A surface that mixes charged and greasy side chains poses a chemical dilemma: a binder must cover the hydrophobic parts while compensating any polar groups it takes out of water. The site on the bacterial toxin RelE1 was such a surface, with acids, arginines and leucines on its helices and a strand running nearby.

The target sequence was: MHRVLFTERARADLDRLHAFLDAKSPRAAKRAVQRIIEGIDLLALFPRSGVIVKGDLRNAFIRFGHSRYVVRYKIDADTVLITRIWHGKEARK

The starting binder, a nanobody of 124 residues, was: QVQLQESGGGLVQAGGSLRLSCTVSGRTENAILSGWFRQAAGKGREFVAAMNIGSGSTYHTDSVKGRFTISKDSAKNTMYLQMNSLKPEDTAVYYCAHNLLIRSGGIMLRDWNWGQGTQVTVSS

Predicted complex (target, then binder):
């Protein structure tokens, strides 16, 4: 069983994604962040559910309407460390 | 502060049923998942079932699928675990939990807030 920790970059990523949607629809921004956090909480329950990307890094995919968010993370003992979060149409590696 | 209290544990024969209750007091504004975990003697705490508080979507570990059902009564701030077809290997202390957001300085953390636990014992 795992706790979740966000890096400073991951926290900033989440704030950026929220701010982008909030400018268009505060309700959509709130719902998107809630869906992303639910997906992240599920990683604490099922930490190996993401796709292995490189070394110990994994990607999890979170759907929200017609959009897909990607959460990059790794497992460090009893911690799921969230390193990056982005929208599926952004170029991110 | 969020406080969780489990009830409904006890001794039951294999094949029997129990319903666990979890009462929540305090603010749960940042809670998205709530659920049940269990800890058998000499073992680590393991996931049993969870629910998204808003959408009602549920998740179960494979060993309890089809036997256990998680539900809630929002009017009573109560979450339930209906346990059917119980087996001796279901014997454990059962805990309810919320996964909460913790912000402290520049650190952002999600961690489980636990109840006190209730013993479930399934005899063969």
């Amino acid at each position: 069983m795992h706790r979740v920790l966000f890096t400073e970059r991951a926290r900033a990523d989440l704030d950026r994604l929220h701010a982008f949607l909030d400018a268009k629809s505060p309700r959509a921004a709130k719902r998107a962040v809630q869906r992303i956090i639910e997906g992240i909480d599920l990683l604490a329950l099922f930490p190996r559910s993401g796709v292995i990307v490189k070394g110990d890094l994994r990607n999890a995919f979170i759907r929200f309407g017609h959009s897909r968010y990607v959460v990059r993370y790794k497992i460090d003992a009893d911690t799921v460390l969230i390193t990056r979060i982005w929208h599926g149409k952004e170029a991110r590696k | 502060q969020v406080q969780l209290q489990e009830s409904g544990g006890g001794l039951v024969q294999a094949g029997g049923s129990l319903r666990l209750s979890c009462t929540v007091s305090g603010r749960t504004e940042n809670a998205i998942l709530s659920g049940w975990f269990r800890q058998a003697a000499g073992k680590g705490r393991e996931f049993v079932a969870a629910m998204n508080i808003g959408s009602g979507s549920t998740y179960h570990t494979d060993s309890v699928k089809g036997r256990f059902t998680i539900s809630k009564d929002s009017a009573k701030n109560t979450m339930y675990l209906q346990m059917n077809s119980l087996k001796p290997e279901d014997t454990a202390v059962y805990y309810c939990a919320h996964n909460l957001l913790i912000r402290s300085g520049g650190i952002m953390l999600r961690d489980w807030n636990w109840g006190q636990g209730t013993q479930v014992t399934v005899s063969s």

All structures and binding effects described here were inferred by computation, and none was measured. Numbering ran sequentially along each chain, with no antibody scheme.

At the start, the binder's CDR1 and CDR2 loops faced the target helix bearing E38, D41 and L42. Its CDR3 loop paired with the backbone of target V4 and F6, while framework aromatics covered target M1, L45 and F46. Each mutant was made from the working design, the best so far, and compared with it.

The first mutant carried G106→N in CDR3. Between it and the starting design, neither was predicted to be the better binder, so G106 stayed. Glycine had only grazed target R11, whereas asparagine formed a backbone-mediated hydrogen bond with it. A bond of this kind may merely replace one with water.

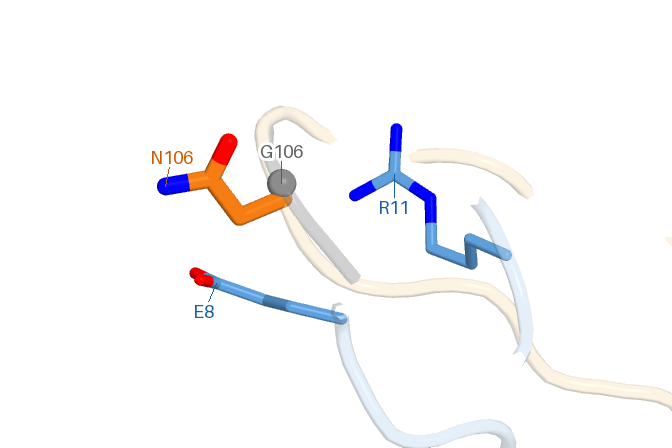
G106→N is shown near target E8 and R11, with the old side chain gray, the new one orange and target residues blue. Throughout, dashed lines are the polar contacts of just the one model drawn; a bond that most other predictions lack is treated as absent in the text.

In our computational screen, I32→T in CDR1 was predicted to strengthen binding, and this mutant became the working design. Isoleucine had rested against target Q34, I37 and E38. Threonine kept the E38 contact and hydrogen-bonded to target D41, suggesting that a small hydroxyl donor suited this acidic patch better than a hydrocarbon. Elsewhere, binder L33, R45 and Y59 gained contact with target L45, M1 and F46, respectively, while binder N52 and Y59 lost their hydrogen bonds to target E38.

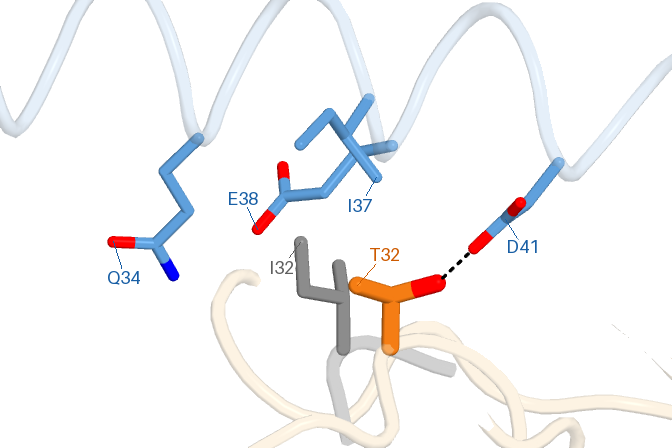
I32→T is shown with target Q34, I37, E38 and D41.

The computed outcome of W112→K in CDR3 was a greatly destabilized complex, and W112 was retained. Tryptophan had lain against target M1, A44 and L45 and hydrogen-bonded to the backbone of target H2. The lysine mutant could not be placed reliably on the target. A flexible, charged chain was probably a poor substitute for a broad ring in these nonpolar surroundings.

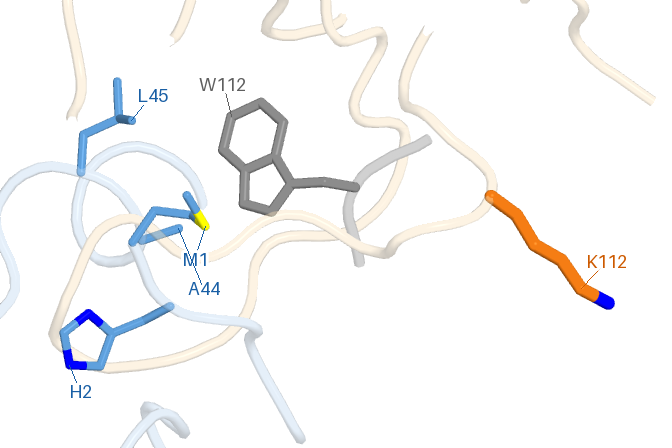
W112→K is laid onto the earlier design's pose beside target M1, H2, A44 and L45.

Of the working design and the CDR2 mutant N52→K, the better predicted binder was the mutant, which was carried forward. Asparagine had scarcely reached target E38, but lysine lay along both E38 and L42, although binder W112 lost contact with target M1. No salt bridge appeared at this stage, so the gain may have come from the reach of lysine's hydrocarbon stem.

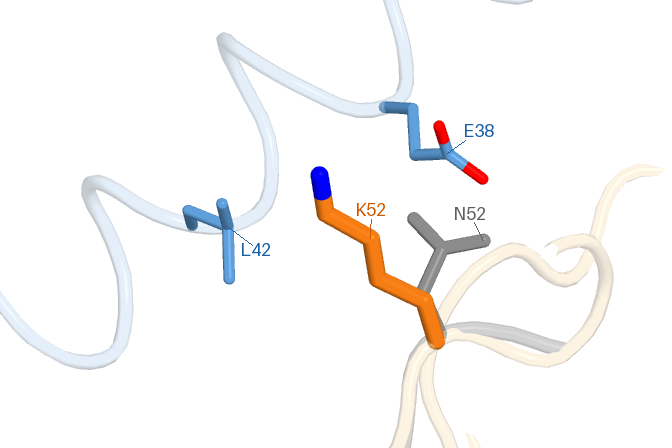
N52→K is shown with target E38 and L42.

K52→L was predicted to leave binding about the same, and lysine stayed. Leucine touched the same target residues, E38 and L42. That an uncharged side chain did as well supported the inference that packing mattered more than charge here.

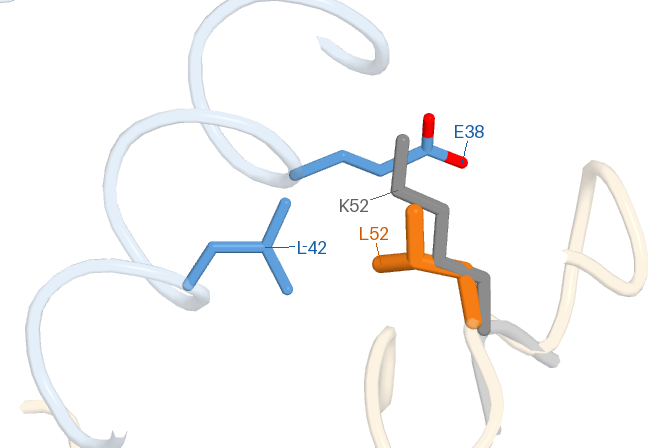
K52→L is shown with target E38 and L42.

Combining T32→I with M108→L in CDR3 greatly destabilized the modelled complex, and neither mutation was kept. Isoleucine regained target I37 but gave up the hydrogen bond to target D41. Leucine preserved methionine's backbone pairing and packing with target F6 but lost its contact with target R11. This mutant alone could not show which loss mattered.

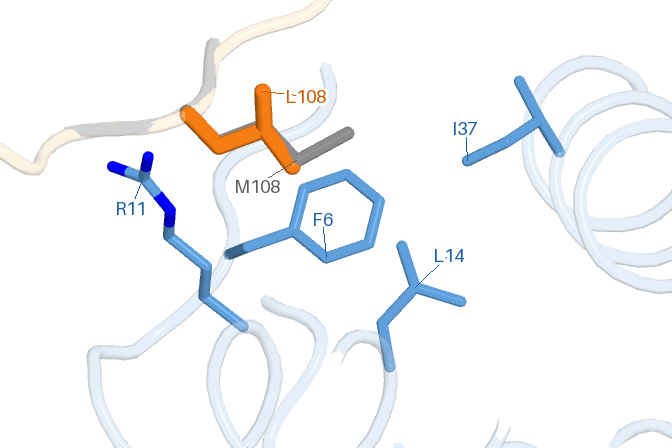
M108→L is shown with target F6, R11, L14 and I37.

Between the working design and a mutant with T32→I alone, the working design was predicted to bind far better, and it remained. Again, contact with target I37 replaced the hydrogen bond to target D41. The reversion was thus enough to cause a large loss, which pointed to the value of the threonine hydroxyl and left the effect of M108→L unresolved.

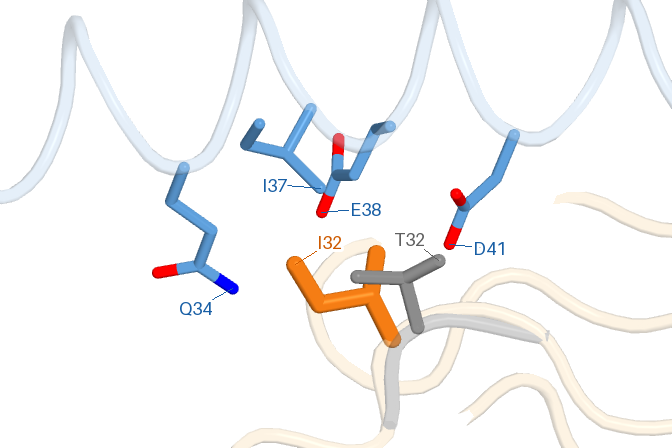
T32→I is shown with target Q34, I37, E38 and D41.

In the screen, S55→R in CDR2 together with N99→L in CDR3 was predicted to strengthen binding greatly, and both entered the working design. Serine had made no lasting contact, whereas arginine leaned on target R35 and E38, forming a salt bridge with the glutamate but approaching the like charge of R35. At binder position 99, leucine kept asparagine's packing against target D41 without its hydrogen bond. In addition, binder T32 gained packing against target D41, binder K52 a salt bridge to target E38, and binder S104 a backbone hydrogen bond with target R11. Neither mutation could be credited from this comparison alone.

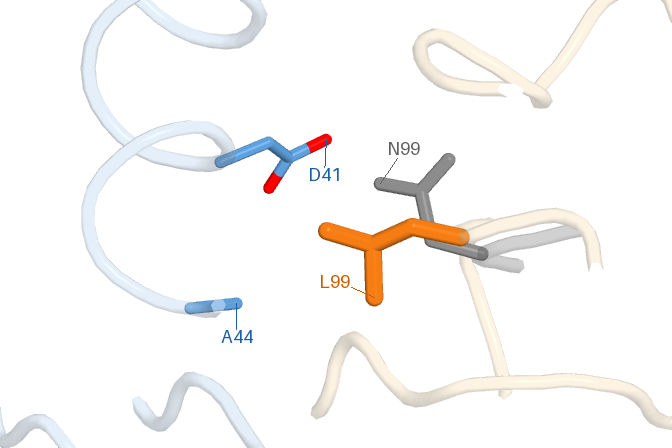
N99→L is shown with target D41 and A44.

The predicted outcome of L99→R was a much less stable complex, so leucine stayed. Arginine still touched target D41 and added a salt bridge to it, along with a hydrogen bond to the backbone of target H2. However, binder T32, L33 and K52 lost their packing against target D41, L45 and L42, respectively. Accommodating a long, charged group apparently cost more than its new bonds returned.

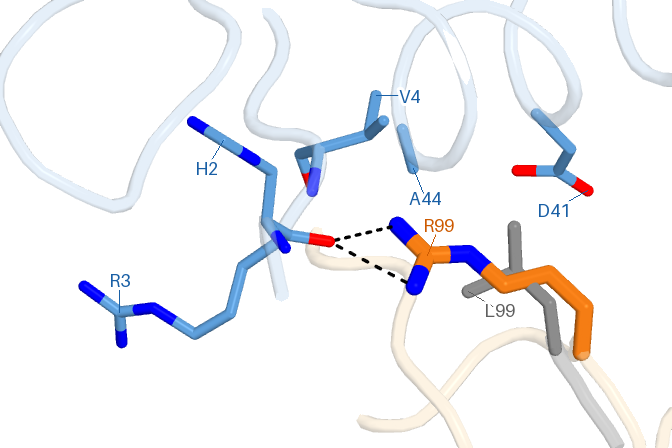
L99→R is shown with target H2, R3, V4, D41 and A44.

Of the working design and a mutant pairing R55→W with S104→D in CDR3, neither was computed to bind better, and the pair was set aside. Tryptophan lost arginine's contacts with target R35 and E38 and found no stable replacement, while binder K52 also let go of E38. Aspartate exchanged serine's backbone hydrogen bond with target R11 for a salt bridge. The mutations may have cancelled, or each may have mattered little.

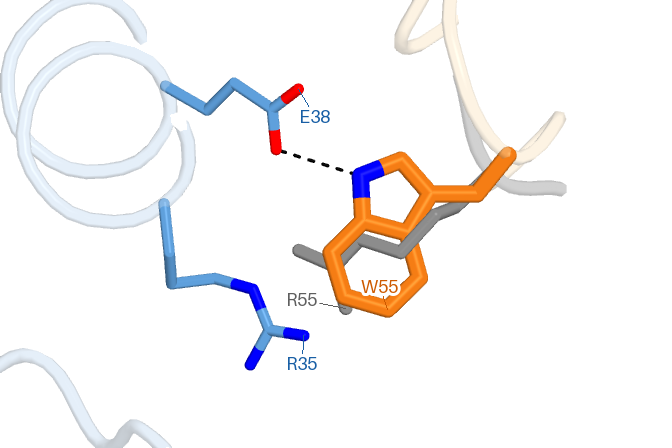
R55→W is shown with target R35 and E38.

L33→F in CDR1 with L109→F in CDR3 was predicted to weaken binding sharply, so both leucines remained. F33 touched target D41, L42 and L45 just as leucine had, while F109 kept target L5 but lost target R3. Binder T32 shifted its packing from target D41 to I37, and binder S104 and I107 lost their links to target R11 and L5, respectively. The rings may have been too bulky, although the harm could not be assigned to either one.

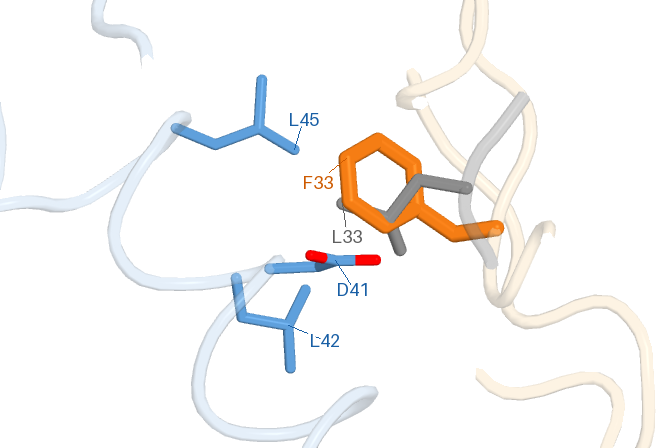
L33→F is shown with target D41, L42 and L45.

The reversion R55→S left the modelled complex about as stable as before, and R55 stayed. Serine only brushed target E38, and the salt bridges to that residue from binder positions 55 and 52 both disappeared. Because this mutant still carried L99, it indicated that N99→L had supplied most of the earlier large gain. Leucine thus outperformed both asparagine and arginine beside a target acid, perhaps because it filled the space without needing polar partners of its own.

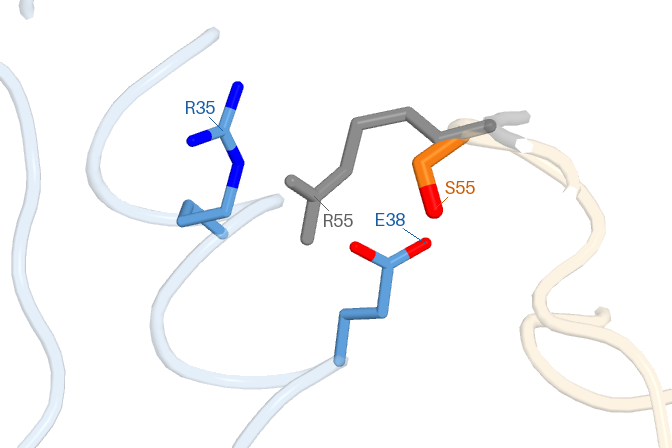
R55→S is shown with target R35 and E38.

Between the working design and a mutant combining T32→I with R110→F in CDR3, the far better predicted binder was the working design, which was kept. R110 had paired with the backbone of target V4, touched target F6, I37 and D41, and formed a salt bridge with D41. The mutant sat differently on the target: I32 left target E38 and D41 for F46, while F110 met target L43 and S49 and paired with the backbone of target F61 and R63. Since T32→I had been damaging alone, phenylalanine's share was unclear.

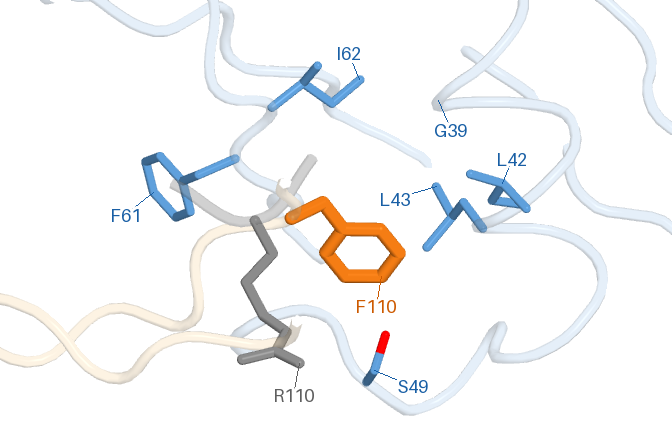
R110→F is shown with the old binder laid onto the new pose, near target G39, L42, L43, S49, F61 and I62.

In our screen, S104→E was predicted to leave binding essentially unchanged, and it was not adopted. Glutamate retained the backbone hydrogen bond with target R11 and added a salt bridge, while binder K52 lost its packing and salt bridge with target E38. As in the aspartate-containing mutant, a charge pair with R11 brought no evident net benefit.

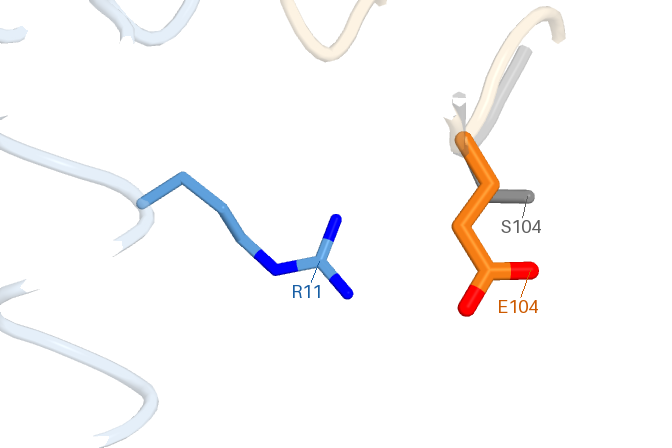
S104→E is shown with target R11.

The computed outcome of T32→R with W112→Y was a strongly destabilized complex, and both were discarded. Arginine spread over target Q34, I37 and E38 and formed a salt bridge with E38, but lost threonine's hold on target D41. Tyrosine kept target M1 and hydrogen-bonded to the backbone of target H2 and A44, yet lacked tryptophan's packing against A44 and L45. Binder S104 also lost its bond with target R11. Either mutation could have been responsible.

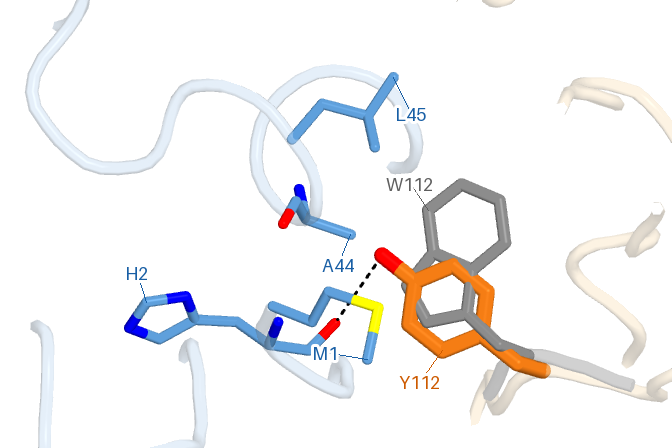
W112→Y is shown with target M1, H2, A44 and L45.

Of the working design and the CDR2 mutant A50→L, the working design was expected to bind better, so alanine stayed. Leucine rested against target L45, which alanine had hardly reached. In exchange, binder T32, L33 and Y59 lost packing against target D41, L45 and L42, respectively. The larger side chain seemed to win its contact by crowding its neighbours.

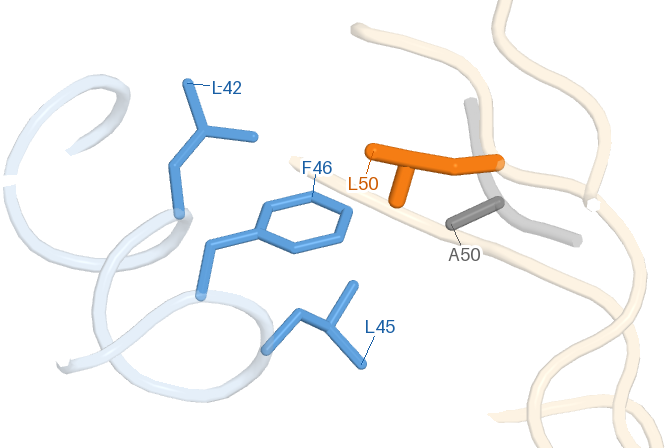
A50→L is shown with target L42, L45 and F46.

W112→H was predicted to weaken binding greatly, and tryptophan was retained. As with lysine, no dependable bound arrangement emerged, so there were no new contacts to interpret. Histidine offered a ring and a hydrogen-bond donor, but was presumably too small and polar to span target M1, A44 and L45 while bonding to the backbone of target H2.

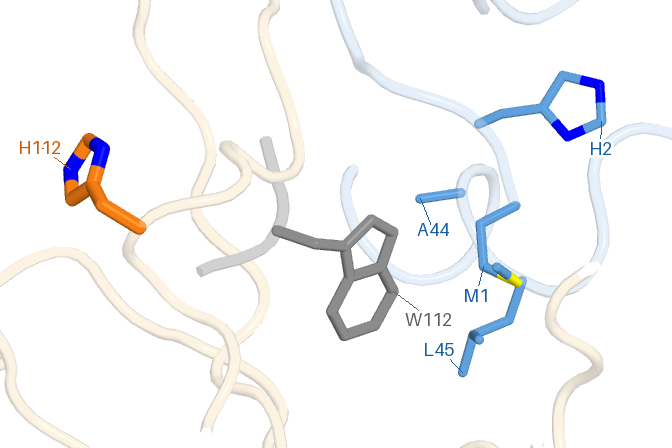
W112→H is laid onto the earlier design's pose beside target M1, H2, A44 and L45.

The modelled outcome of R110→L was a complex of about the same stability, and arginine stayed. Leucine preserved the backbone pairing with target V4 and lay against target V4, F6, I40 and D41, giving up target I37 and the salt bridge. Among other shifts, binder K52 moved its salt bridge from target E38 to D41, binder L99 gained target A44, and binder L33 lost target L42. Arginine's charge appeared dispensable, possibly because the lysine took over its partner.

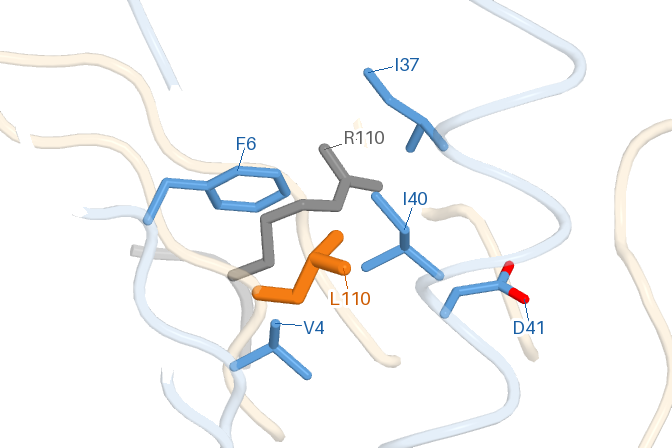
R110→L is shown with target V4, F6, I37, I40 and D41.

The best design overall carried I32→T, N52→K, S55→R and N99→L, and was predicted to bind far better than the starting nanobody, with a confidently modelled interface.

Its sequence was: QVQLQESGGGLVQAGGSLRLSCTVSGRTENATLSGWFRQAAGKGREFVAAMKIGRGSTYHTDSVKGRFTISKDSAKNTMYLQMNSLKPEDTAVYYCAHLLLIRSGGIMLRDWNWGQGTQVTVSS

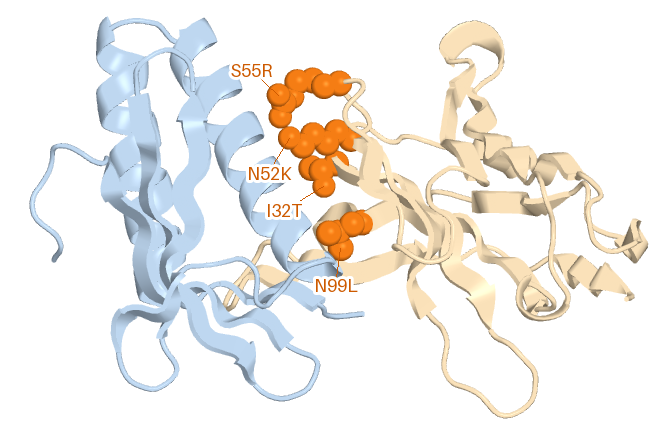
The whole final complex is shown with the target pale blue, the binder pale orange and the side chains that differ from the start as orange spheres.

Taken together, the predictions favored a small hydrogen-bond donor, threonine, at binder position 32 and a nonpolar leucine at 99, both against target D41. They favored tryptophan at 112 to cover target M1, A44 and L45, and a side chain at 52 long enough to reach target E38 and L42, whether lysine or leucine. Binder positions 108 and 110 paired with the backbone of the target strand, with arginine or leucine serving about equally at 110. The framework aromatics over target M1, L45 and F46 remained in the interface but were not tested.

The predictions disfavored isoleucine at binder position 32, arginine at 99, lysine or histidine at 112, enlargement of A50 to leucine, and phenylalanines at 33 and 109 together. Salt bridges from positions 55 and 104 added no clear benefit. Despite the charges on this site, the modelled complex rewarded close fit and a well-placed hydrogen bond more than additional charge pairs.